The target was the bacterial DNA protection during starvation protein 2: MARKSAAQPIDIGITAKDREKIAKGLSHLLADTYTLYLKTHNFHWNVTGPMFQTLHLMFETQYNELALAVDMIAERIRALGFPAPATYAAFVKLSSISETEGVPDARKMIQLLVEGQEAVARTARKVFPAAEKASDEPTADLLTQRLQVHEKTAWMLRSLLD

The starting design was a 79-residue minibinder: SIREERAQMTIDLIEDSERLQGKFRRAIFSIEFDLDDKDEMPGDDVRAAYEAKAILKELLAEAEATEGKLRELLRIVEQ

Backbone model:
């Protein structure tokens, strides 16, 4: 018996090396998604101006969707056998999305959310080939769902700037 | 007012620095993610990737330091 008495190894048809690479990518996606969630929540609280009611409700719909997304991403990381990053310090280090200081006006808020939605999409797109290579169809499906939401949301937000 | 204009200019510069930092982090992530498969890359490409990552980390640290100075400037222009 050469096996230690710790947890039973995961045996789902994806190698440990492939699971680790995918989990690393998903950890960056989680950090981006959580950072975008906080930014969208912030703008929901702080938006003012003639578009207040539209933006207040639109941002609420968006951050509620992102809250569900972070749970899905984190649980996929766990299912692959790795801890999900879950501290503000970890998210600051991993995220490609910057936080916003102060309270921008409504137009600037929309621009920043377009940038954030597109940044998350780029991260999801970067991770996708690793999932395909490993035959990790559940992760590929999750990434496809995220791409659809983020690209549609970016289009809808960008339409408010015209 | 002149004071408000100077403060807003400084805030805008802080925001630009923060956005640049995010772009550096994404570039670093992208390179690190590719390097996980370095055995599938030509040796010169692996070397170039490590060099690029090192430079990007320096640029990120410089942008973080610049943000710190801009926040000091903001305190001055708000006095």
């Amino acid at each position: 018996m050469a096996r230690k008495s710790a947890a039973q190894p995961i045996d789902i048809g994806i190698t440990a090396k492939d699971r680790e690479k995918i989990a690393k990518g998903l950890s960056h996606l989680l950090a981006d998604t959580y950072t975008l969630y906080l930014k969208t929540h912030n703008f929901h609280w702080n938006v003012t101006g003639p578009m207040f009611q539209t933006l207040h409700l639109m941002f609420e719909t968006q951050y509620n969707e992102l809250a569900l997304a972070v749970d899905m991403i984190a649980e996929r990381i766990r299912a692959l056998g790795f801890p999900a990053p879950a501290t503000y310090a970890a998210f600051v280090k991993l995220s490609s999305i910057s936080e916003t200081e102060g309270v921008p006006d409504a137009r600037k808020m929309i621009q920043l959310l377009v940038e954030g939605q597109e940044a998350v999409a780029r991260t999801a797109r970067k991770v996708f080939p690793a999932a395909e290579k490993a035959s990790d169809e559940p992760t590929a499906d999750l990434l496809t769902q995220r791409l659809q939401v983020h690209e549609k949301t970016a289009w809808m937000l960008r339409s408010l700037l015209d | 007012s002149i004071r408000e204009e100077r403060a807003q200019m400084t805030i805008d510069l802080i925001e630009d620095s923060e956005r640049l930092q995010g772009k550096f982090r994404r570039a670093i992530f992208s390179i690190e993610f590719d390097l996980d498969d370095k055995d599938e890359m030509p040796g010169d490409d692996v070397r170039a990737a490590y060099e690029a990552k090192a430079i990007l980390k320096e640029l990120l640290a410089e942008a973080e330091a610049t943000e710190g100075k801009l926040r000091e400037l903001l305190r001055i222009v708000e006095q």

The site on the target combined a helical surface, where G25, V127 and A130 lay among lysines such as K21 and K126, with a loop running from S95 to the acidic residues E99 and E101. The binder faced it mainly with its first helix, which carried all the mutations below. Every structure and binding outcome described here was predicted by computation, and none was measured. Each mutant was made from the working design, the best so far, and compared with it.

The mutation E15N replaced a binder glutamate that only grazed the target's E101 and K108. The mutant came out far ahead in the prediction and became the working design. The asparagine rested against target T100 and E101 and hydrogen-bonded to the E101 backbone. Elsewhere, binder I11, R25 and D36 gained contacts with target E101, V92 and K21, respectively. Removing a negative charge probably let the helix settle against the acidic loop.

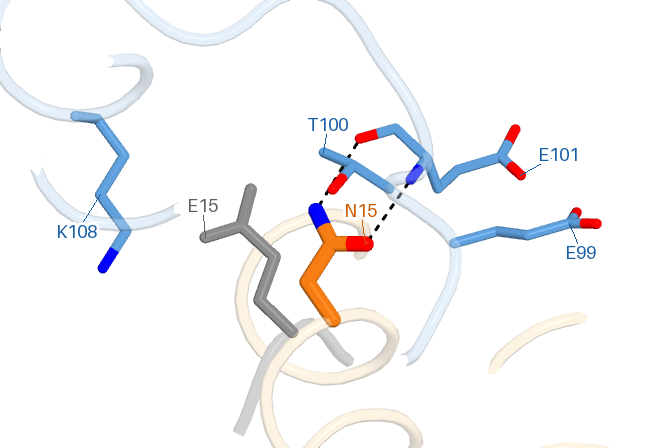
E15N is shown with the old side chain in gray, the new one in orange, and target E99, T100, E101 and K108 in blue. Each close-up shows one of several predicted models, with close polar atoms joined by dashes; some don't hold up in repeat predictions, and the text doesn't count them.

N15L exchanged that asparagine, with its contacts to target T100 and E101, for a leucine of similar size. The predicted effect was negative. Leucine hardly met either residue, and binder R25 lost its hydrogen bonds to the target backbone. A hydrocarbon side chain could not reproduce the amide's bond to E101, which likely helped to seat the helix.

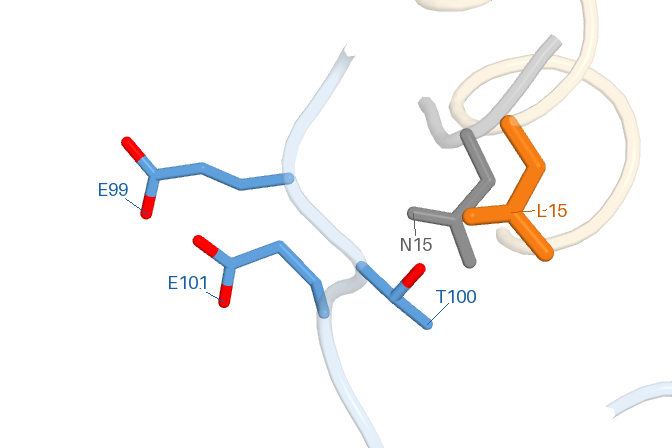
N15L is shown beside target E99, T100 and E101.

In F29I, isoleucine took the place of a binder phenylalanine that lay against target G25, H28 and K126. This mutant fell far behind, and the prediction found no reliable placement for it. Because glycine leaves room on a helix surface, a flat ring may have filled a space that the shorter, branched isoleucine could not.

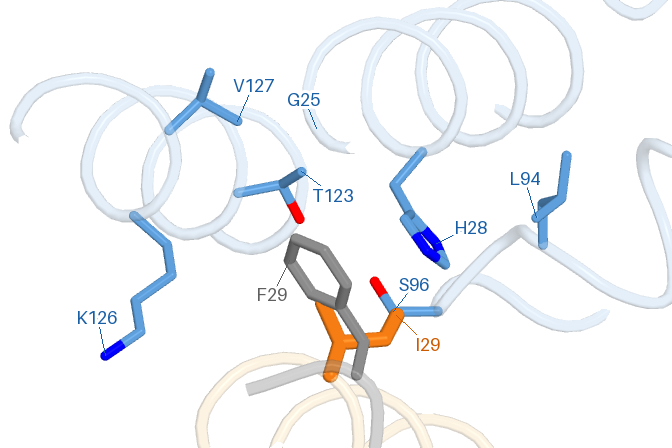
F29I is shown with target residues including G25, H28 and K126.

R25E reversed the charge of a binder arginine that hydrogen-bonded to the backbone of target V92 and S95 and leaned on K93. The effect was strongly negative in the prediction. Glutamate kept only a faint contact with S95, presumably because it lacked both the reach of arginine and the ability to donate hydrogen bonds to backbone carbonyls.

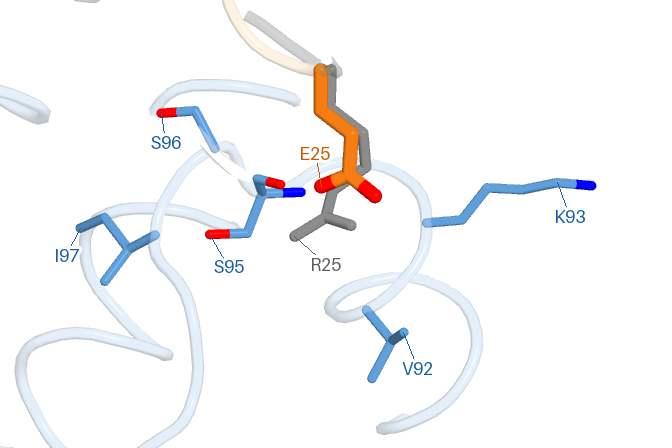
R25E is shown near target V92, K93 and S95.

F29L substituted leucine for the binder ring that covered target G25, H28 and K126. The mutant came out far behind, with no dependable model of the complex. Leucine suits a helix better than isoleucine does, so the shared result pointed to the missing ring as the likely cause.

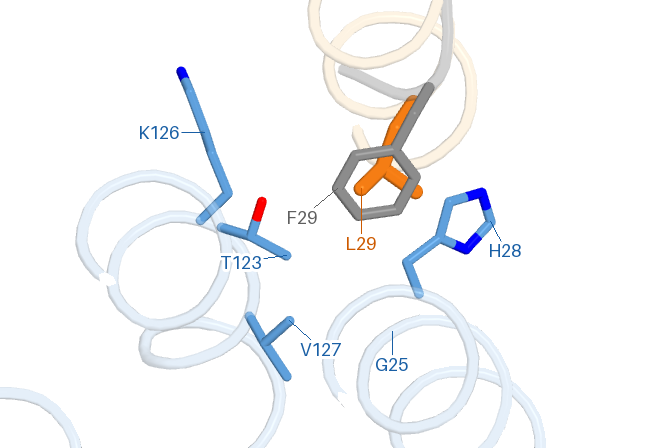
F29L is shown with target G25, H28, T123, K126 and V127.

E32P put proline in place of a binder glutamate that merely brushed target K24. A large negative effect was predicted, and the binder could not be placed with confidence. With so little contact to lose, the cause probably lay in the backbone: proline lacks the amide hydrogen that a helix needs, and may have distorted the turn between binder F29 and F33.

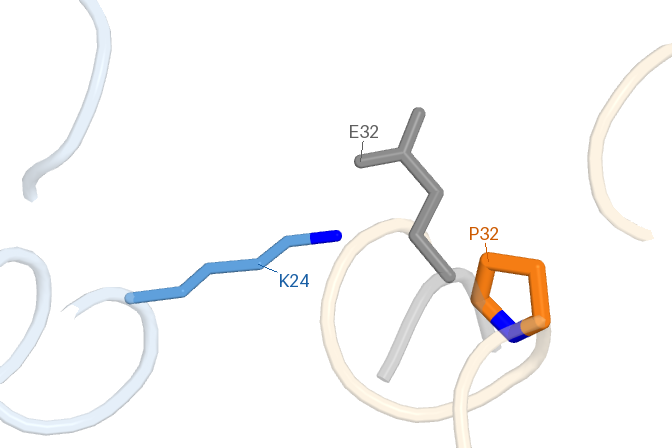
E32P is laid onto the earlier design's pose, next to target K24.

With F29T, a small polar side chain replaced the binder phenylalanine facing target G25, H28 and K126. The prediction put this mutant far behind and left its position on the target uncertain. Threonine offered little nonpolar surface and, like isoleucine and leucine, apparently could not stand in for the broad aromatic face.

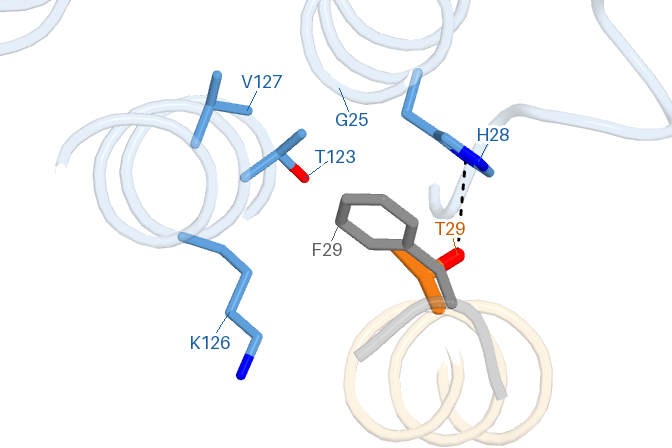
F29T is shown among target G25, H28, T123, K126 and V127.

R26K changed a binder arginine that lay against target S96 and R122, close to the latter's positive charge, and hydrogen-bonded to T123. The mutant came out behind in the prediction. Lysine still touched S96 and R122 but made no bond to T123, so it seemed to keep the repulsion while giving up a compensating interaction.

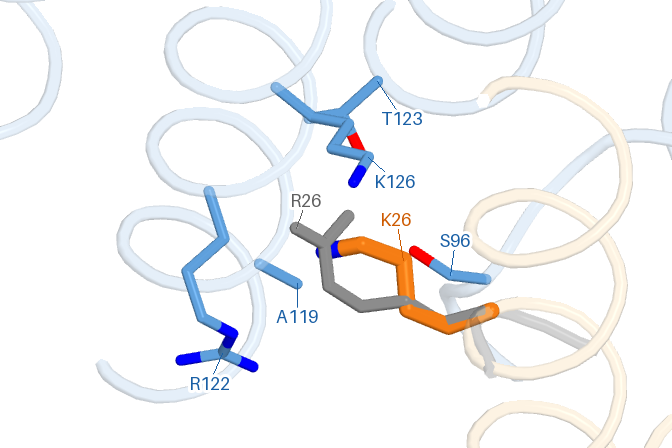
R26K is shown facing target S96, R122 and T123.

N15Q added a methylene to the binder amide that nestled against target T100 and E101. Its predicted effect was negative. Glutamine retained the hydrogen bond to the E101 backbone but lost the close packing, and binder R25 let go of target V92. The shorter asparagine apparently allowed bonding and a snug fit at once.

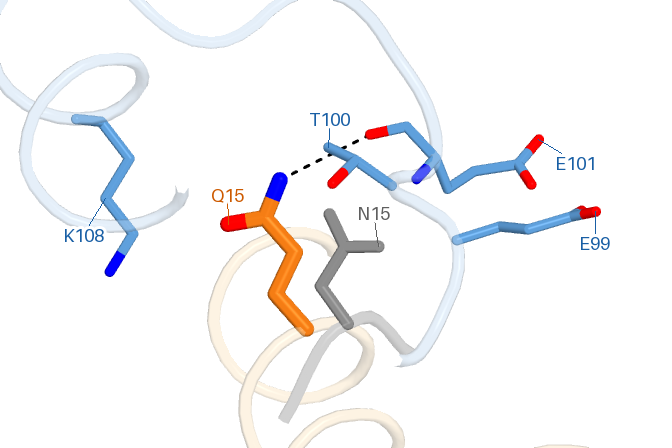
N15Q is shown with target E99, T100, E101 and K108.

F33I altered a binder phenylalanine that touched target K21, G25, K126, V127 and A130, and whose backbone hydrogen-bonded to K21. The mutant landed far behind in the prediction, which yielded no trustworthy bound arrangement. Isoleucine was probably too short to span this patch between target helices.

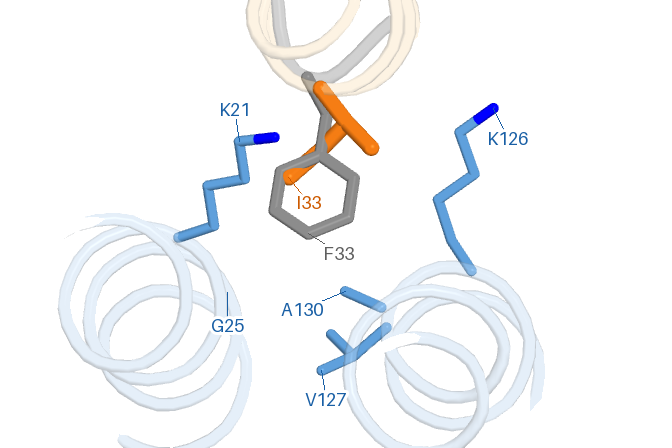
F33I is shown with target K21, G25, K126, V127 and A130.

R26I placed a nonpolar residue where the binder's arginine had contacted target S96, R122 and T123. The predicted effect was negative. Isoleucine met only S96, and although binder S30 gained packing against target K126, binder R25 lost its bonds to the target backbone. Relief from charge repulsion seemingly did not repay the lost hydrogen bonding, including the link to T123 that lysine had also lacked.

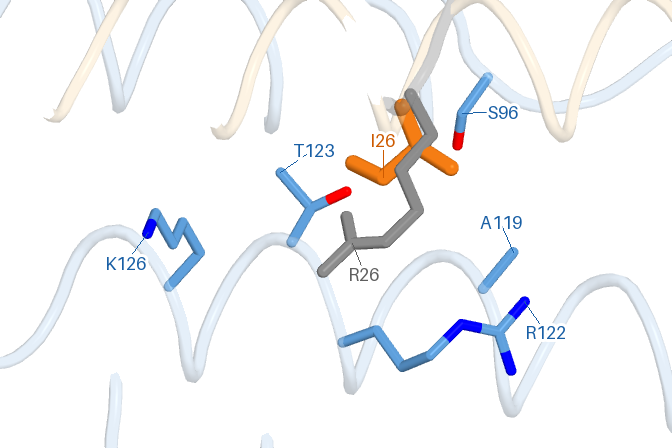
R26I is shown near target S96, A119, R122 and T123.

S30Q lengthened a binder serine that hydrogen-bonded to target K126. The mutant came out about level in the prediction and was not kept. Glutamine lay along K126 without the hydrogen bond, while binder R26 gained a salt bridge to target D32. The gains and the loss may have cancelled.

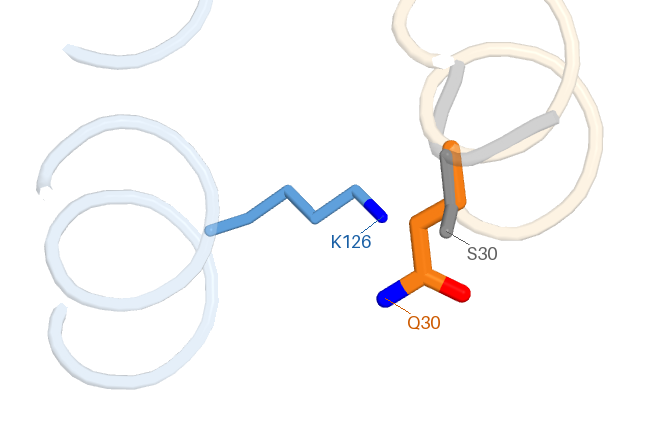
S30Q is shown beside target K126.

D37E extended a binder aspartate that touched target K21 and, in the working design, formed salt bridges with K21 and K133. The predicted effect was neutral, and aspartate stayed. Glutamate made the same contacts, probably because the flexible lysines could accommodate either length of acid.

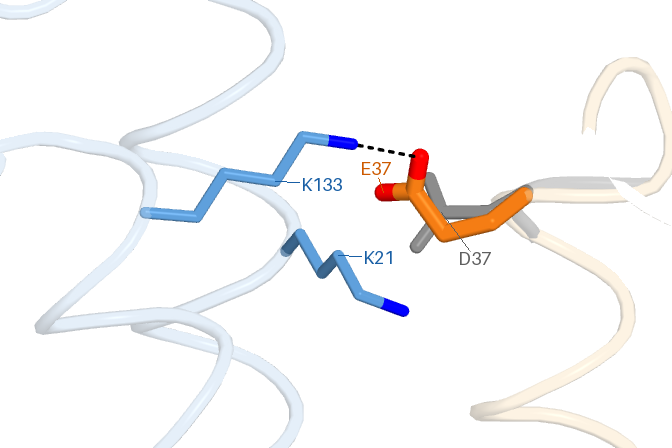
D37E is shown with target K21 and K133.

G22R introduced a long side chain at a binder glycine that scarcely reached target S96. The prediction placed the mutant behind. The arginine lay across target S96, I97 and S98 and bonded to the backbone of V92 and S95, but binder R25 lost those same bonds, and binder F29 lost contact with target G25. The new residue seemed to displace its neighbor and disturb the packing farther along the helix.

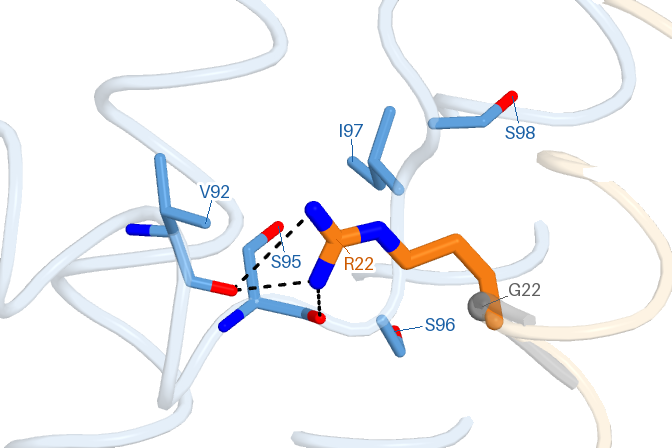
G22R is shown alongside target V92, S95, S96, I97 and S98.

E18K reversed the charge of a binder glutamate in glancing contact with target S98, E99 and T100. This mutant came out ahead in the prediction and became the working design, carrying N15 with it. Lysine hydrogen-bonded to the backbone of target E99 and formed a salt bridge with E101. The gain likely came from facing the acidic loop with a complementary charge.

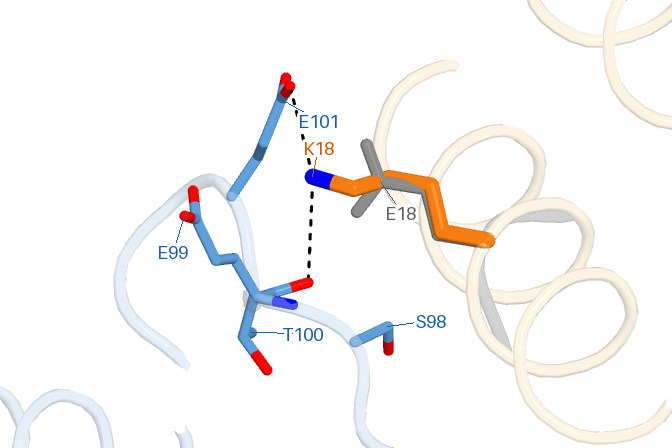
E18K is shown next to target S98, E99, T100 and E101.

R26Q put a neutral amide in place of the binder arginine, which touched target S96, bonded to T123 and the R122 backbone, and sat near the charge of R122. The predicted effect was positive, and the mutation joined the working design. Glutamine hydrogen-bonded to target S96, R122 and T123 and to the backbone of A119, while binder S30 gained packing against target K126. Unlike lysine or isoleucine, it removed the repulsion while preserving the bond to T123, which plausibly explained the difference.

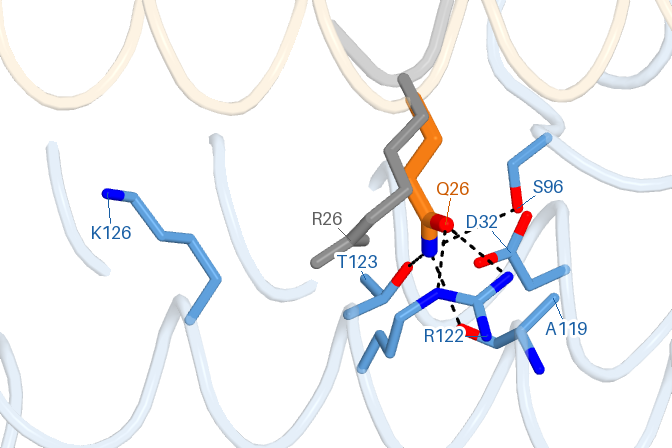
R26Q is shown with target residues including S96, A119, R122 and T123.

F33Y added a hydroxyl to the binder ring lying on target K21, G25, K126, V127 and A130. The prediction was essentially unchanged, so phenylalanine was retained. Tyrosine preserved these contacts and added a hydrogen bond to the K21 backbone. Taken with the isoleucine mutant, this suggested that the ring itself supplied most of the benefit.

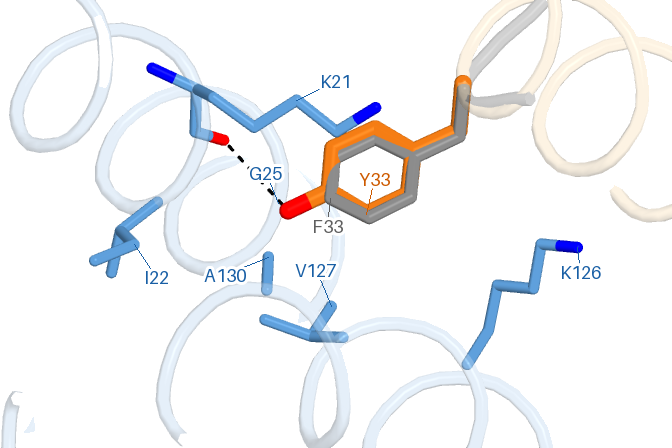
F33Y is shown among target K21, G25, K126, V127 and A130.

The best design overall combined E15N, E18K and R26Q. It came out far ahead of the start in the prediction, with a confidently modelled interface.

Its sequence was: SIREERAQMTIDLINDSKRLQGKFRQAIFSIEFDLDDKDEMPGDDVRAAYEAKAILKELLAEAEATEGKLRELLRIVEQ

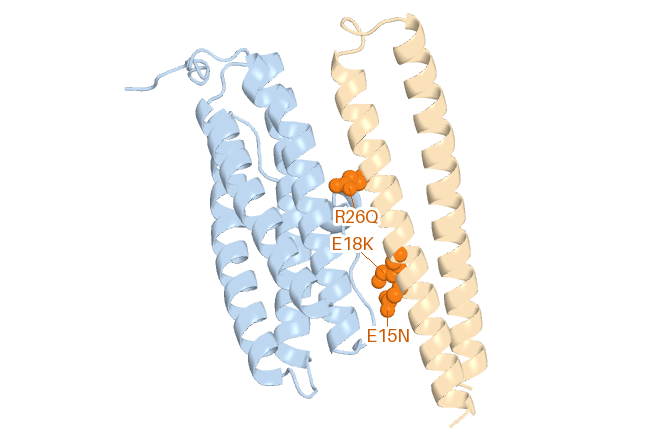
The final complex is shown with the target in pale blue, the binder in pale orange, and the side chains that differ from the start as orange spheres.

Against this target, the predictions favored a continuous binder helix with aromatic rings at positions 29 and 33, covering the surface around target G25 and K126. Phenylalanine served at both, and tyrosine did about as well at 33. Along the target's loop they favored a short amide at binder position 15, a lysine at 18 to pair with target E101, and an arginine at 25 to reach the target backbone. At binder position 26, opposite target R122 and T123, they preferred the neutral, hydrogen-bonding glutamine. The binder's acidic D34, D36, D37 and E40 paired with target lysines, and there was some latitude at positions 30 and 37.

The predictions disfavored smaller, nonaromatic replacements for either ring, proline within the contact helix, and glutamate at binder positions 15, 18 and 25. They also counted against nonpolar residues at the hydrogen-bonding positions 15 and 26, a longer amide at 15, a positive charge at 26, and an arginine at 22 that took over contacts its neighbor already made.